The target is a SAV-6107-like HEPN domain-containing protein from Streptomyces, or possibly a single domain of it. The site is a mostly helical surface where exposed hydrophobic side chains sit among charged ones, and the binder is a 114-residue nanobody.

Target sequence: MDHEHWLRGQRLEACRALLAAYDEYAIAASMLTRALEREVEGSRDIGHAFGQAVSAFRNAYWQVRLVGSADVREHASRLRRHFEDHKDCVDQWLDAVLSMQGATIASARAEEERLRVQLGELHDAFMETASRAVSERPANA

Starting nanobody: DVQLQESGGGLVQAGGSLRLSCAASGSIDSFNAVGWWRQAPGKEREFVARITKKGDIILADSVKGRFTISIDSAENTLALQMNRLKPEDTAVYYCFALKYVVYWGQGTQVTVSS

Structure prediction before any mutation:
Amino acid sequence: MDHEHWLRGQRLEACRALLAAYDEYAIAASMLTRALEREVEGSRDIGHAFGQAVSAFRNAYWQVRLVGSADVREHASRLRRHFEDHKDCVDQWLDAVLSMQGATIASARAEEERLRVQLGELHDAFMETASRAVSERPANA
Amino acid sequence: DVQLQESGGGLVQAGGSLRLSCAASGSIDSFNAVGWWRQAPGKEREFVARITKKGDIILADSVKGRFTISIDSAENTLALQMNRLKPEDTAVYYCFALKYVVYWGQGTQVTVSS
Repeated sequence: MDHEHWLRGQRLEACRALLAAYDEYAIAASMLTRALEREVEGSRDIGHAFGQAVSAFRNAYWQVRLVGSADVREHASRLRRHFEDHKDCVDQWLDAVLSMQGATIASARAEEERLRVQLGELHDAFMETASRAVSERPANA
Repeated sequence: DVQLQESGGGLVQAGGSLRLSCAASGSIDSFNAVGWWRQAPGKEREFVARITKKGDIILADSVKGRFTISIDSAENTLALQMNRLKPEDTAVYYCFALKYVVYWGQGTQVTVSS
């Protein structure tokens, strides 16, 4: 198998892994934010799933950085930045709930909703970019 | 899992002072925040204080000016200095550490007599 076929296989797998990690993160985040909407910190299992999903997303992102084409890497970077913003917002919301900071709870809740919508849009854009990259032929020199 | 162990509780006269400590099995600097809650008999648990790894502090209104929270990174411990204690401060005090999970200690009894 030549290098181009091997690399295309690696790129497909890296993109699949990032999309799967995003899906797991979205599920884990929704379970935690549902608890935070009730102003409770969530169960230990919910918190562990969220932390595991964060780590898994970051690991999958680095694989895209290693093997992805320039266009795929650029869209993955945008997705990663919004993922980190959303994760940080959830962290702030959780701290505010635990510290009983009512004004911060309200602002974090509103910001989480906005960031979640934007993250979903970037996930969809990455999926389309990854789909195009898998179907394209390598350029001739 | 993280293990947290409180110490320093006991019986004290009103107006007195106590210093609580919390030792963590992992690096205390790895948490987003660490702090204290308390629960008096027959009451819901009550937030007391927390400090973030950047040093941002929140104290409950009922303890402001009397309690001080601090981290000793070299000893890997969290401390709560409690001054001018009142009978209403009587409770079991629980250390907590927050990352994505909230970890709780076993609690230490503080009793403030009149």

Every structure and binding outcome here comes from computational prediction rather than measurement. Residues are numbered sequentially along each chain, not by an antibody scheme.

At the start, the nanobody surrounds target L98 with CDR3 and framework side chains, while its D1, R45 and R50 form salt bridges with target R44, E41 and D95, respectively. Each round makes a mutation in the parent, meaning the best design so far.

## Round 1: Y103->W

Binder Y103, in CDR3, has no consistent contact with the target. When it becomes tryptophan, predicted affinity holds, and the parent stays.

The larger ring finds no steady partner either. Binder F96 and W104 lose contact with target L98, at no apparent cost.

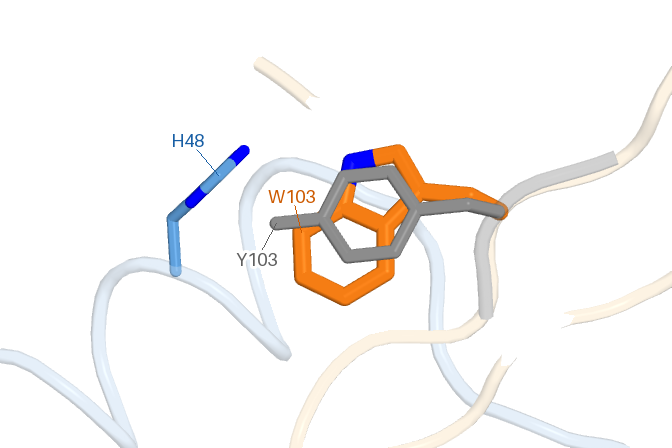
Y103->W near target H48, with the old side chain in gray, the new one in orange and target residues in blue. Each close-up shows one of several predicted models, with close polar atoms joined by dashes; a bond that most other predictions lack is treated as absent in the text.

## Round 2: V101->A

Binder V101, also in CDR3, rests against target R44, G47 and H48. Of the parent and the V101->A variant, the better predicted binder is the variant, which becomes the new parent.

Alanine touches just G47 in this model. Glycine leaves the helix backbone exposed, so a shorter side chain may let the loop settle more comfortably against it.

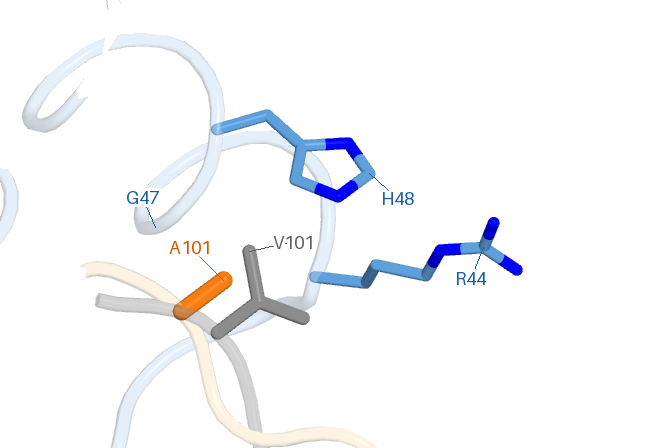
V101->A beside target R44, G47 and H48.

## Round 3: I58->E

In the parent, CDR2 residue I58 lies against target S99 and Q101. With glutamate here, the nanobody is predicted to bind far less strongly, so isoleucine stays.

The variant cannot be placed reliably on the target. Perhaps losing a nonpolar contact and adding negative charge near an already acidic site both hurt.

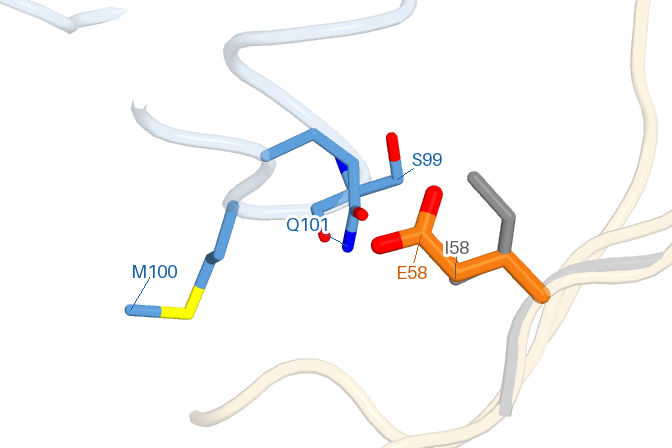
I58->E laid onto the parent's pose, with target S99, M100 and Q101.

## Round 4: R50->Y

Binder R50, in CDR2, forms a salt bridge with target D95. R50->Y greatly weakens predicted binding and is dropped.

No dependable binding arrangement emerges. Tyrosine can donate a hydrogen bond but has no positive charge, and its rigid ring probably cannot reproduce arginine's approach to D95.

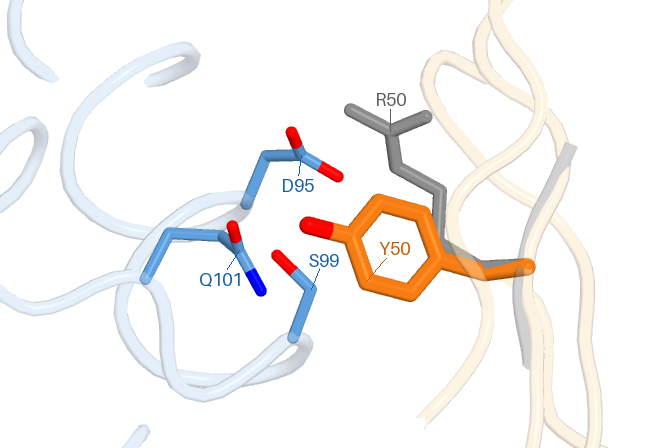
R50->Y superimposed on the parent's pose, with target D95, S99 and Q101.

## Round 5: F96->Y

Binder F96, at the base of CDR3, only grazes target L98. The prediction for F96->Y: a better binder, and the new parent.

Tyrosine sits more fully against that leucine. Its added hydroxyl shows no hydrogen bond to the target, so the gain may come from a better-seated ring.

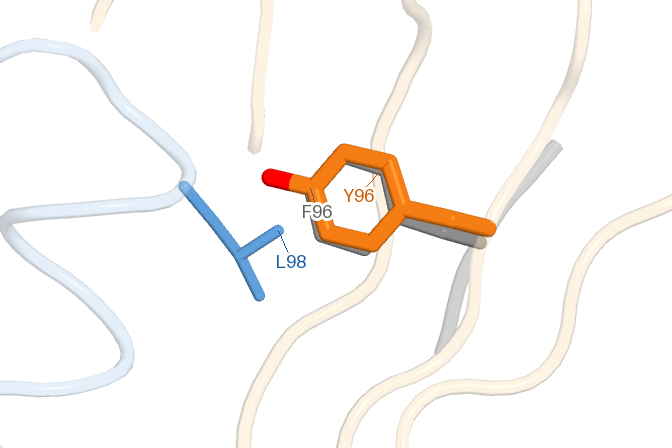
F96->Y next to target L98.

## Round 6: V102->R

CDR3 residue V102 nestles against target E41 and L98. As a result of V102->R, predicted affinity falls sharply, and valine is retained.

Arginine could in principle pair with E41, but the modelled complex becomes uncertain. A long, charged side chain probably fits poorly in the space valine fills beside the target's leucine.

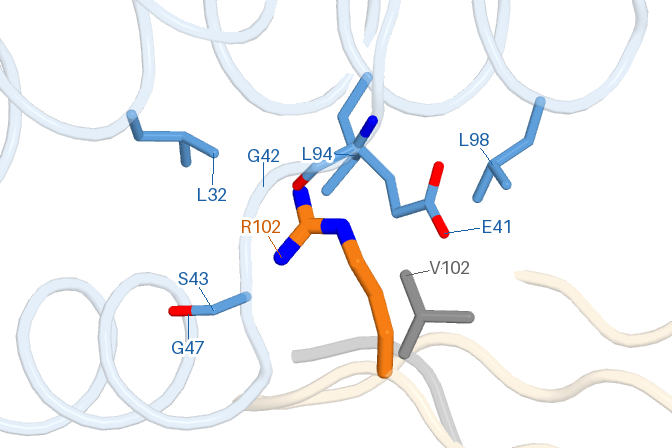
V102->R laid onto the parent's pose, with target residues including E41, L94 and L98.

## Round 7: R50->K

Lysine replaces binder R50, the partner of target D95, while preserving its charge. Between parent and variant, the parent is by far the better predicted binder and is kept.

The variant has no trustworthy placement. Charge alone seems insufficient here: arginine's longer reach and its flat, hydrogen-bonding guanidinium group may both matter.

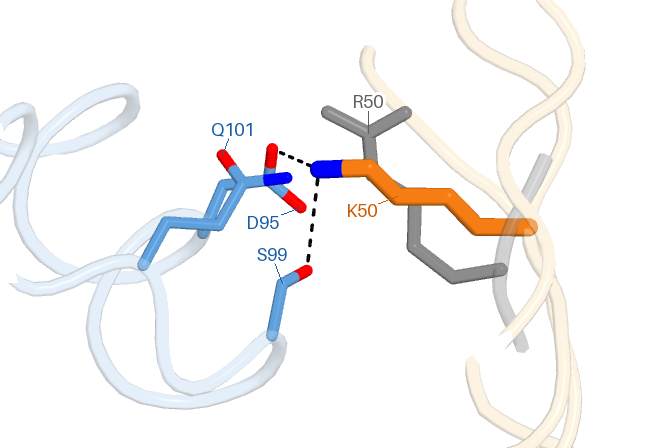
R50->K with target D95, S99 and Q101.

## Round 8: L98->R

The binder has its own L98, in CDR3, which touches target L94, D95 and L98. If it is mutated to arginine, the nanobody is expected to bind far more strongly. This variant becomes the parent.

R98 keeps those contacts and adds salt bridges to target D91 and D95. Elsewhere, binder N32 gains a hydrogen bond to D91, and binder Y100 now reaches target G47 and K87. Arginine likely suits this mixed patch because its hydrocarbon stem can lie along the leucines while its charged tip meets the aspartates.

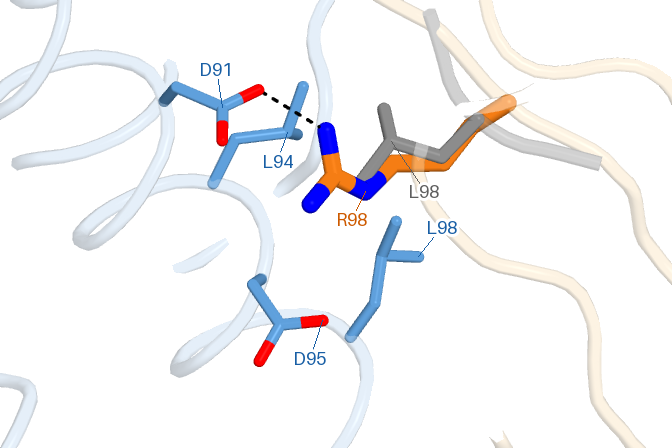
Binder L98->R among target D91, L94, D95 and L98.

## Round 9: R50->H

Binder R50 still pairs with target D95, now sharing it with binder R98. R50->H weakens modelled binding, so the parent stands.

Histidine touches D95 without a salt bridge, plausibly because it is shorter and mostly neutral. Binder R98 also adjusts, gaining a hydrogen bond to the backbone of target D91 but losing its snug packing against D95.

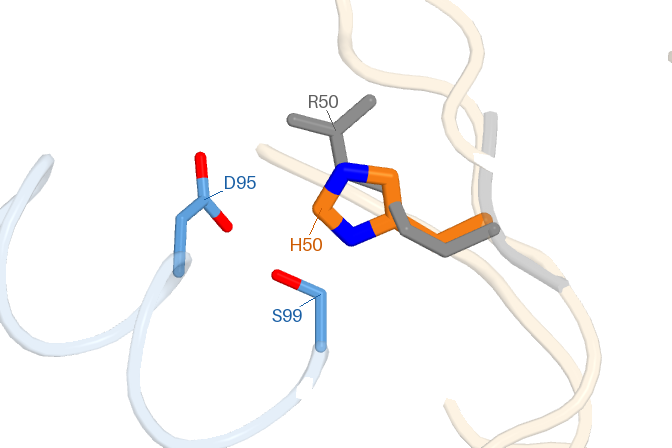
R50->H near target D95 and S99.

## Round 10: Y96->E

Binder Y96 leans on target L98. The computed verdict on Y96->E: a much worse binder, which is discarded.

The variant's position on the target is unresolved. Phenylalanine and tyrosine both offer the leucine an aromatic face, whereas glutamate would presumably put a charge against it, with little to repay the loss of surrounding water.

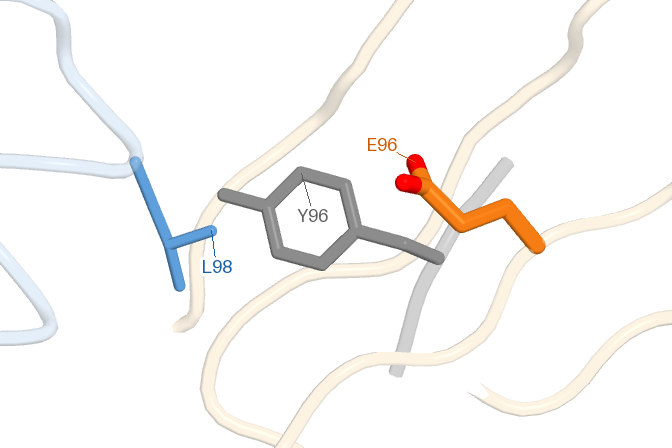
Y96->E overlaid on the parent's pose, beside target L98.

## Round 11: R98->A

Binder R98 bridges target D91 and D95 and lies along target L94 and L98. When it is trimmed to alanine, predicted affinity decreases, and arginine stays.

Only a faint contact with target L98 remains at this position. Binder Y100 and A101 lose touch with target K87 and R44, respectively, though binder V102 picks up target L94. Losing both the salt bridges and the stem's packing likely explains the drop.

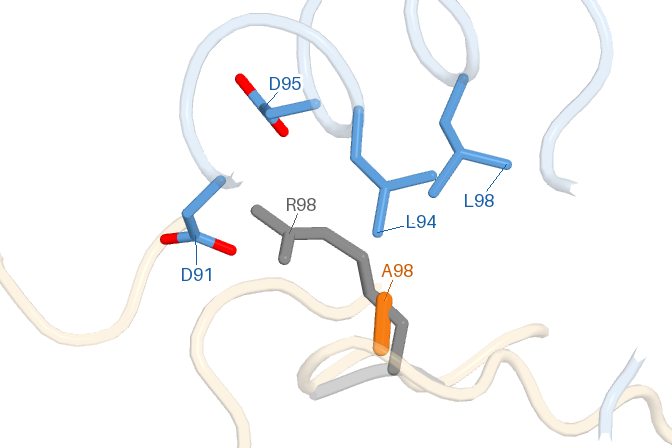
R98->A facing target D91, L94, D95 and L98.

## Round 12: R98->Y

Tyrosine now replaces the same binder arginine, which spans the target's aspartates and leucines. Of the two designs, the parent is predicted to bind better, and it carries on.

Y98 contacts target L94, D95 and L98 and hydrogen bonds to D95. The salt bridges disappear, as do the links from binder N32 to target D91 and from binder Y100 to target K87. Bulk and a hydrogen bond apparently cannot stand in for charge pairing.

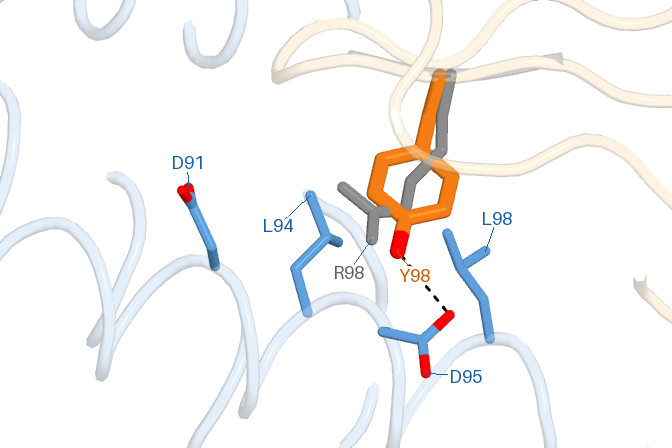
R98->Y with target D91, L94, D95 and L98.

## Round 13: Y100->R

CDR3 residue Y100 covers target G47, F50, G51, K87 and D91. With arginine in its place, the nanobody is expected to bind much less strongly, so the mutation is left behind.

R100 keeps G47, F50 and G51 but loses K87 and D91. Binder A101 also loses target R44, while binder V102 gains target L94. A broad ring probably fills this surface better, and target K87 may repel another positive charge.

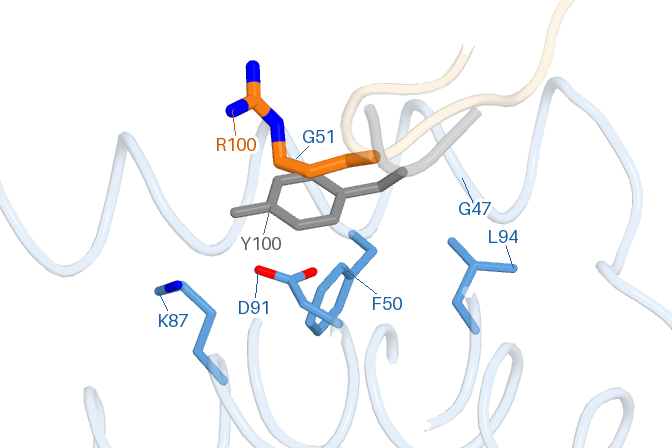
Y100->R amid target G47, F50, G51, K87, D91 and L94.

## Round 14: Y100->F

This mutation removes just the hydroxyl from binder Y100, on that same patch around target F50. Y100->F leaves predicted binding about where it is, and the parent is unchanged.

Phenylalanine touches all the same target residues, suggesting that the ring does the work and the hydroxyl is dispensable.

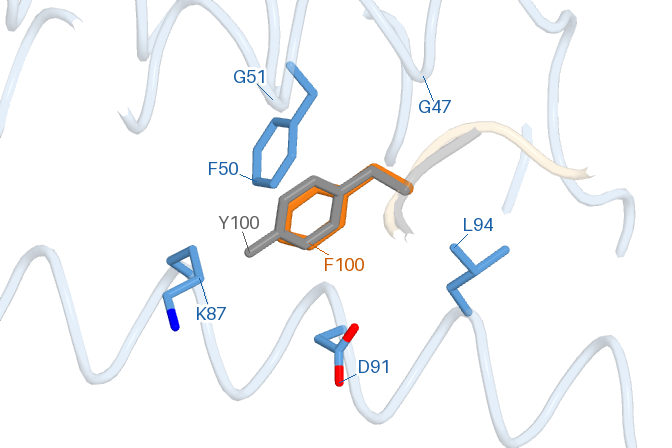
Y100->F against target G47, F50, G51, K87, D91 and L94.

## Round 15: N32->K

Binder N32, in CDR1, hydrogen bonds to target D91. The prediction for N32->K: no real change in binding, so asparagine remains.

Lysine touches D91 but forms neither a hydrogen bond nor a salt bridge. With binder R98 already engaging that aspartate, this position may contribute little.

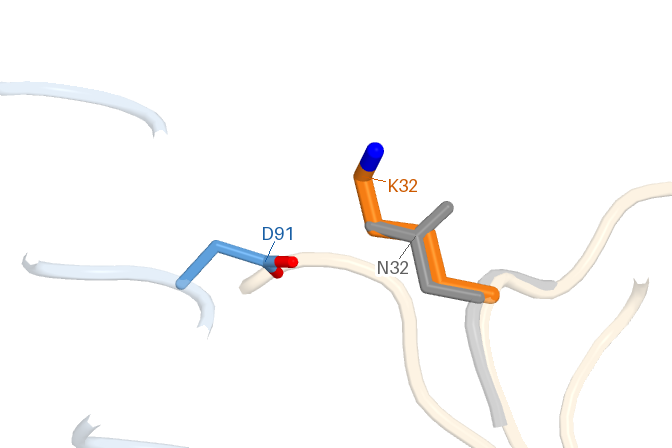
N32->K beside target D91.

## Round 16: V102->Y

Binder V102 still sits against target E41 and L98. As a result of V102->Y, computed affinity drops steeply, and the parent is kept.

The modelled complex is too uncertain to show new contacts. Since both tyrosine and arginine fare badly here, limited room is the likeliest explanation.

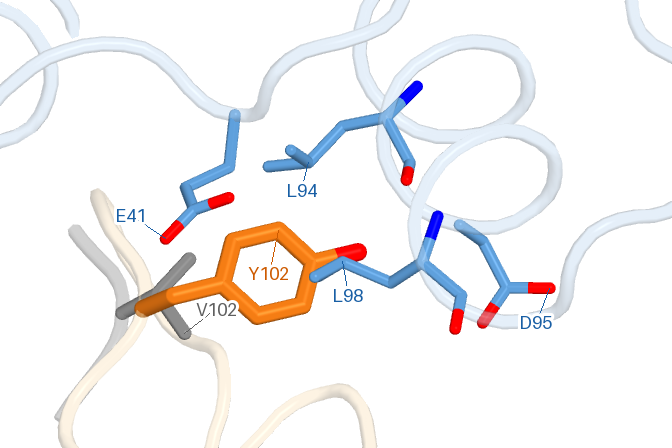
V102->Y laid onto the parent's pose, with target E41, L94, D95 and L98.

## What the target wants

The best design overall is the one from round 8. It carries V101->A, F96->Y and L98->R, and is predicted to bind far better than the starting nanobody, with a confidently modelled interface.

Final nanobody: DVQLQESGGGLVQAGGSLRLSCAASGSIDSFNAVGWWRQAPGKEREFVARITKKGDIILADSVKGRFTISIDSAENTLALQMNRLKPEDTAVYYCYARKYAVYWGQGTQVTVSS

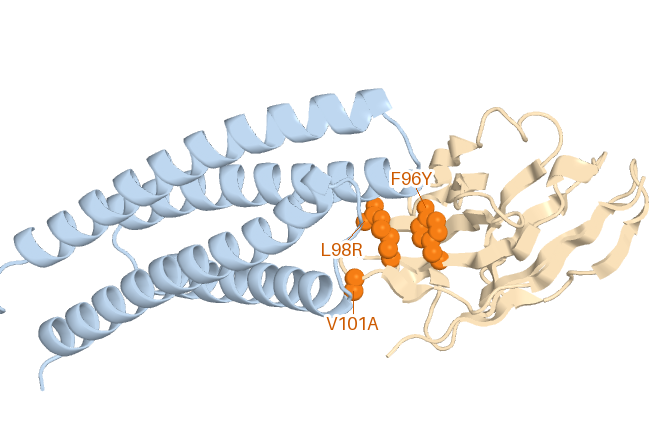
The final complex, with the target in pale blue, the binder in pale orange and the side chains that differ from the start as orange spheres.

The predictions favor a binder that encloses target L98 while pairing with the neighboring aspartates. Arginine at binder position 98 does both, engaging target D91 and D95. Arginine at position 50 also pairs with D95 and outperforms every replacement tried, even lysine. Binder W37, Y96, V102 and W104 complete the enclosure, with tyrosine preferred to phenylalanine at 96.

Along the target helix bearing G47 and G51, the predictions favor an aromatic ring at binder position 100 and a small residue such as alanine at 101. Binder positions 32 and 103 each tolerate the one change tried. The things to avoid are glutamate at 58 or 96, bulky side chains at 102 and arginine at 100: even at this acidic site, added positive charge appears to help only where it fits and can form a salt bridge.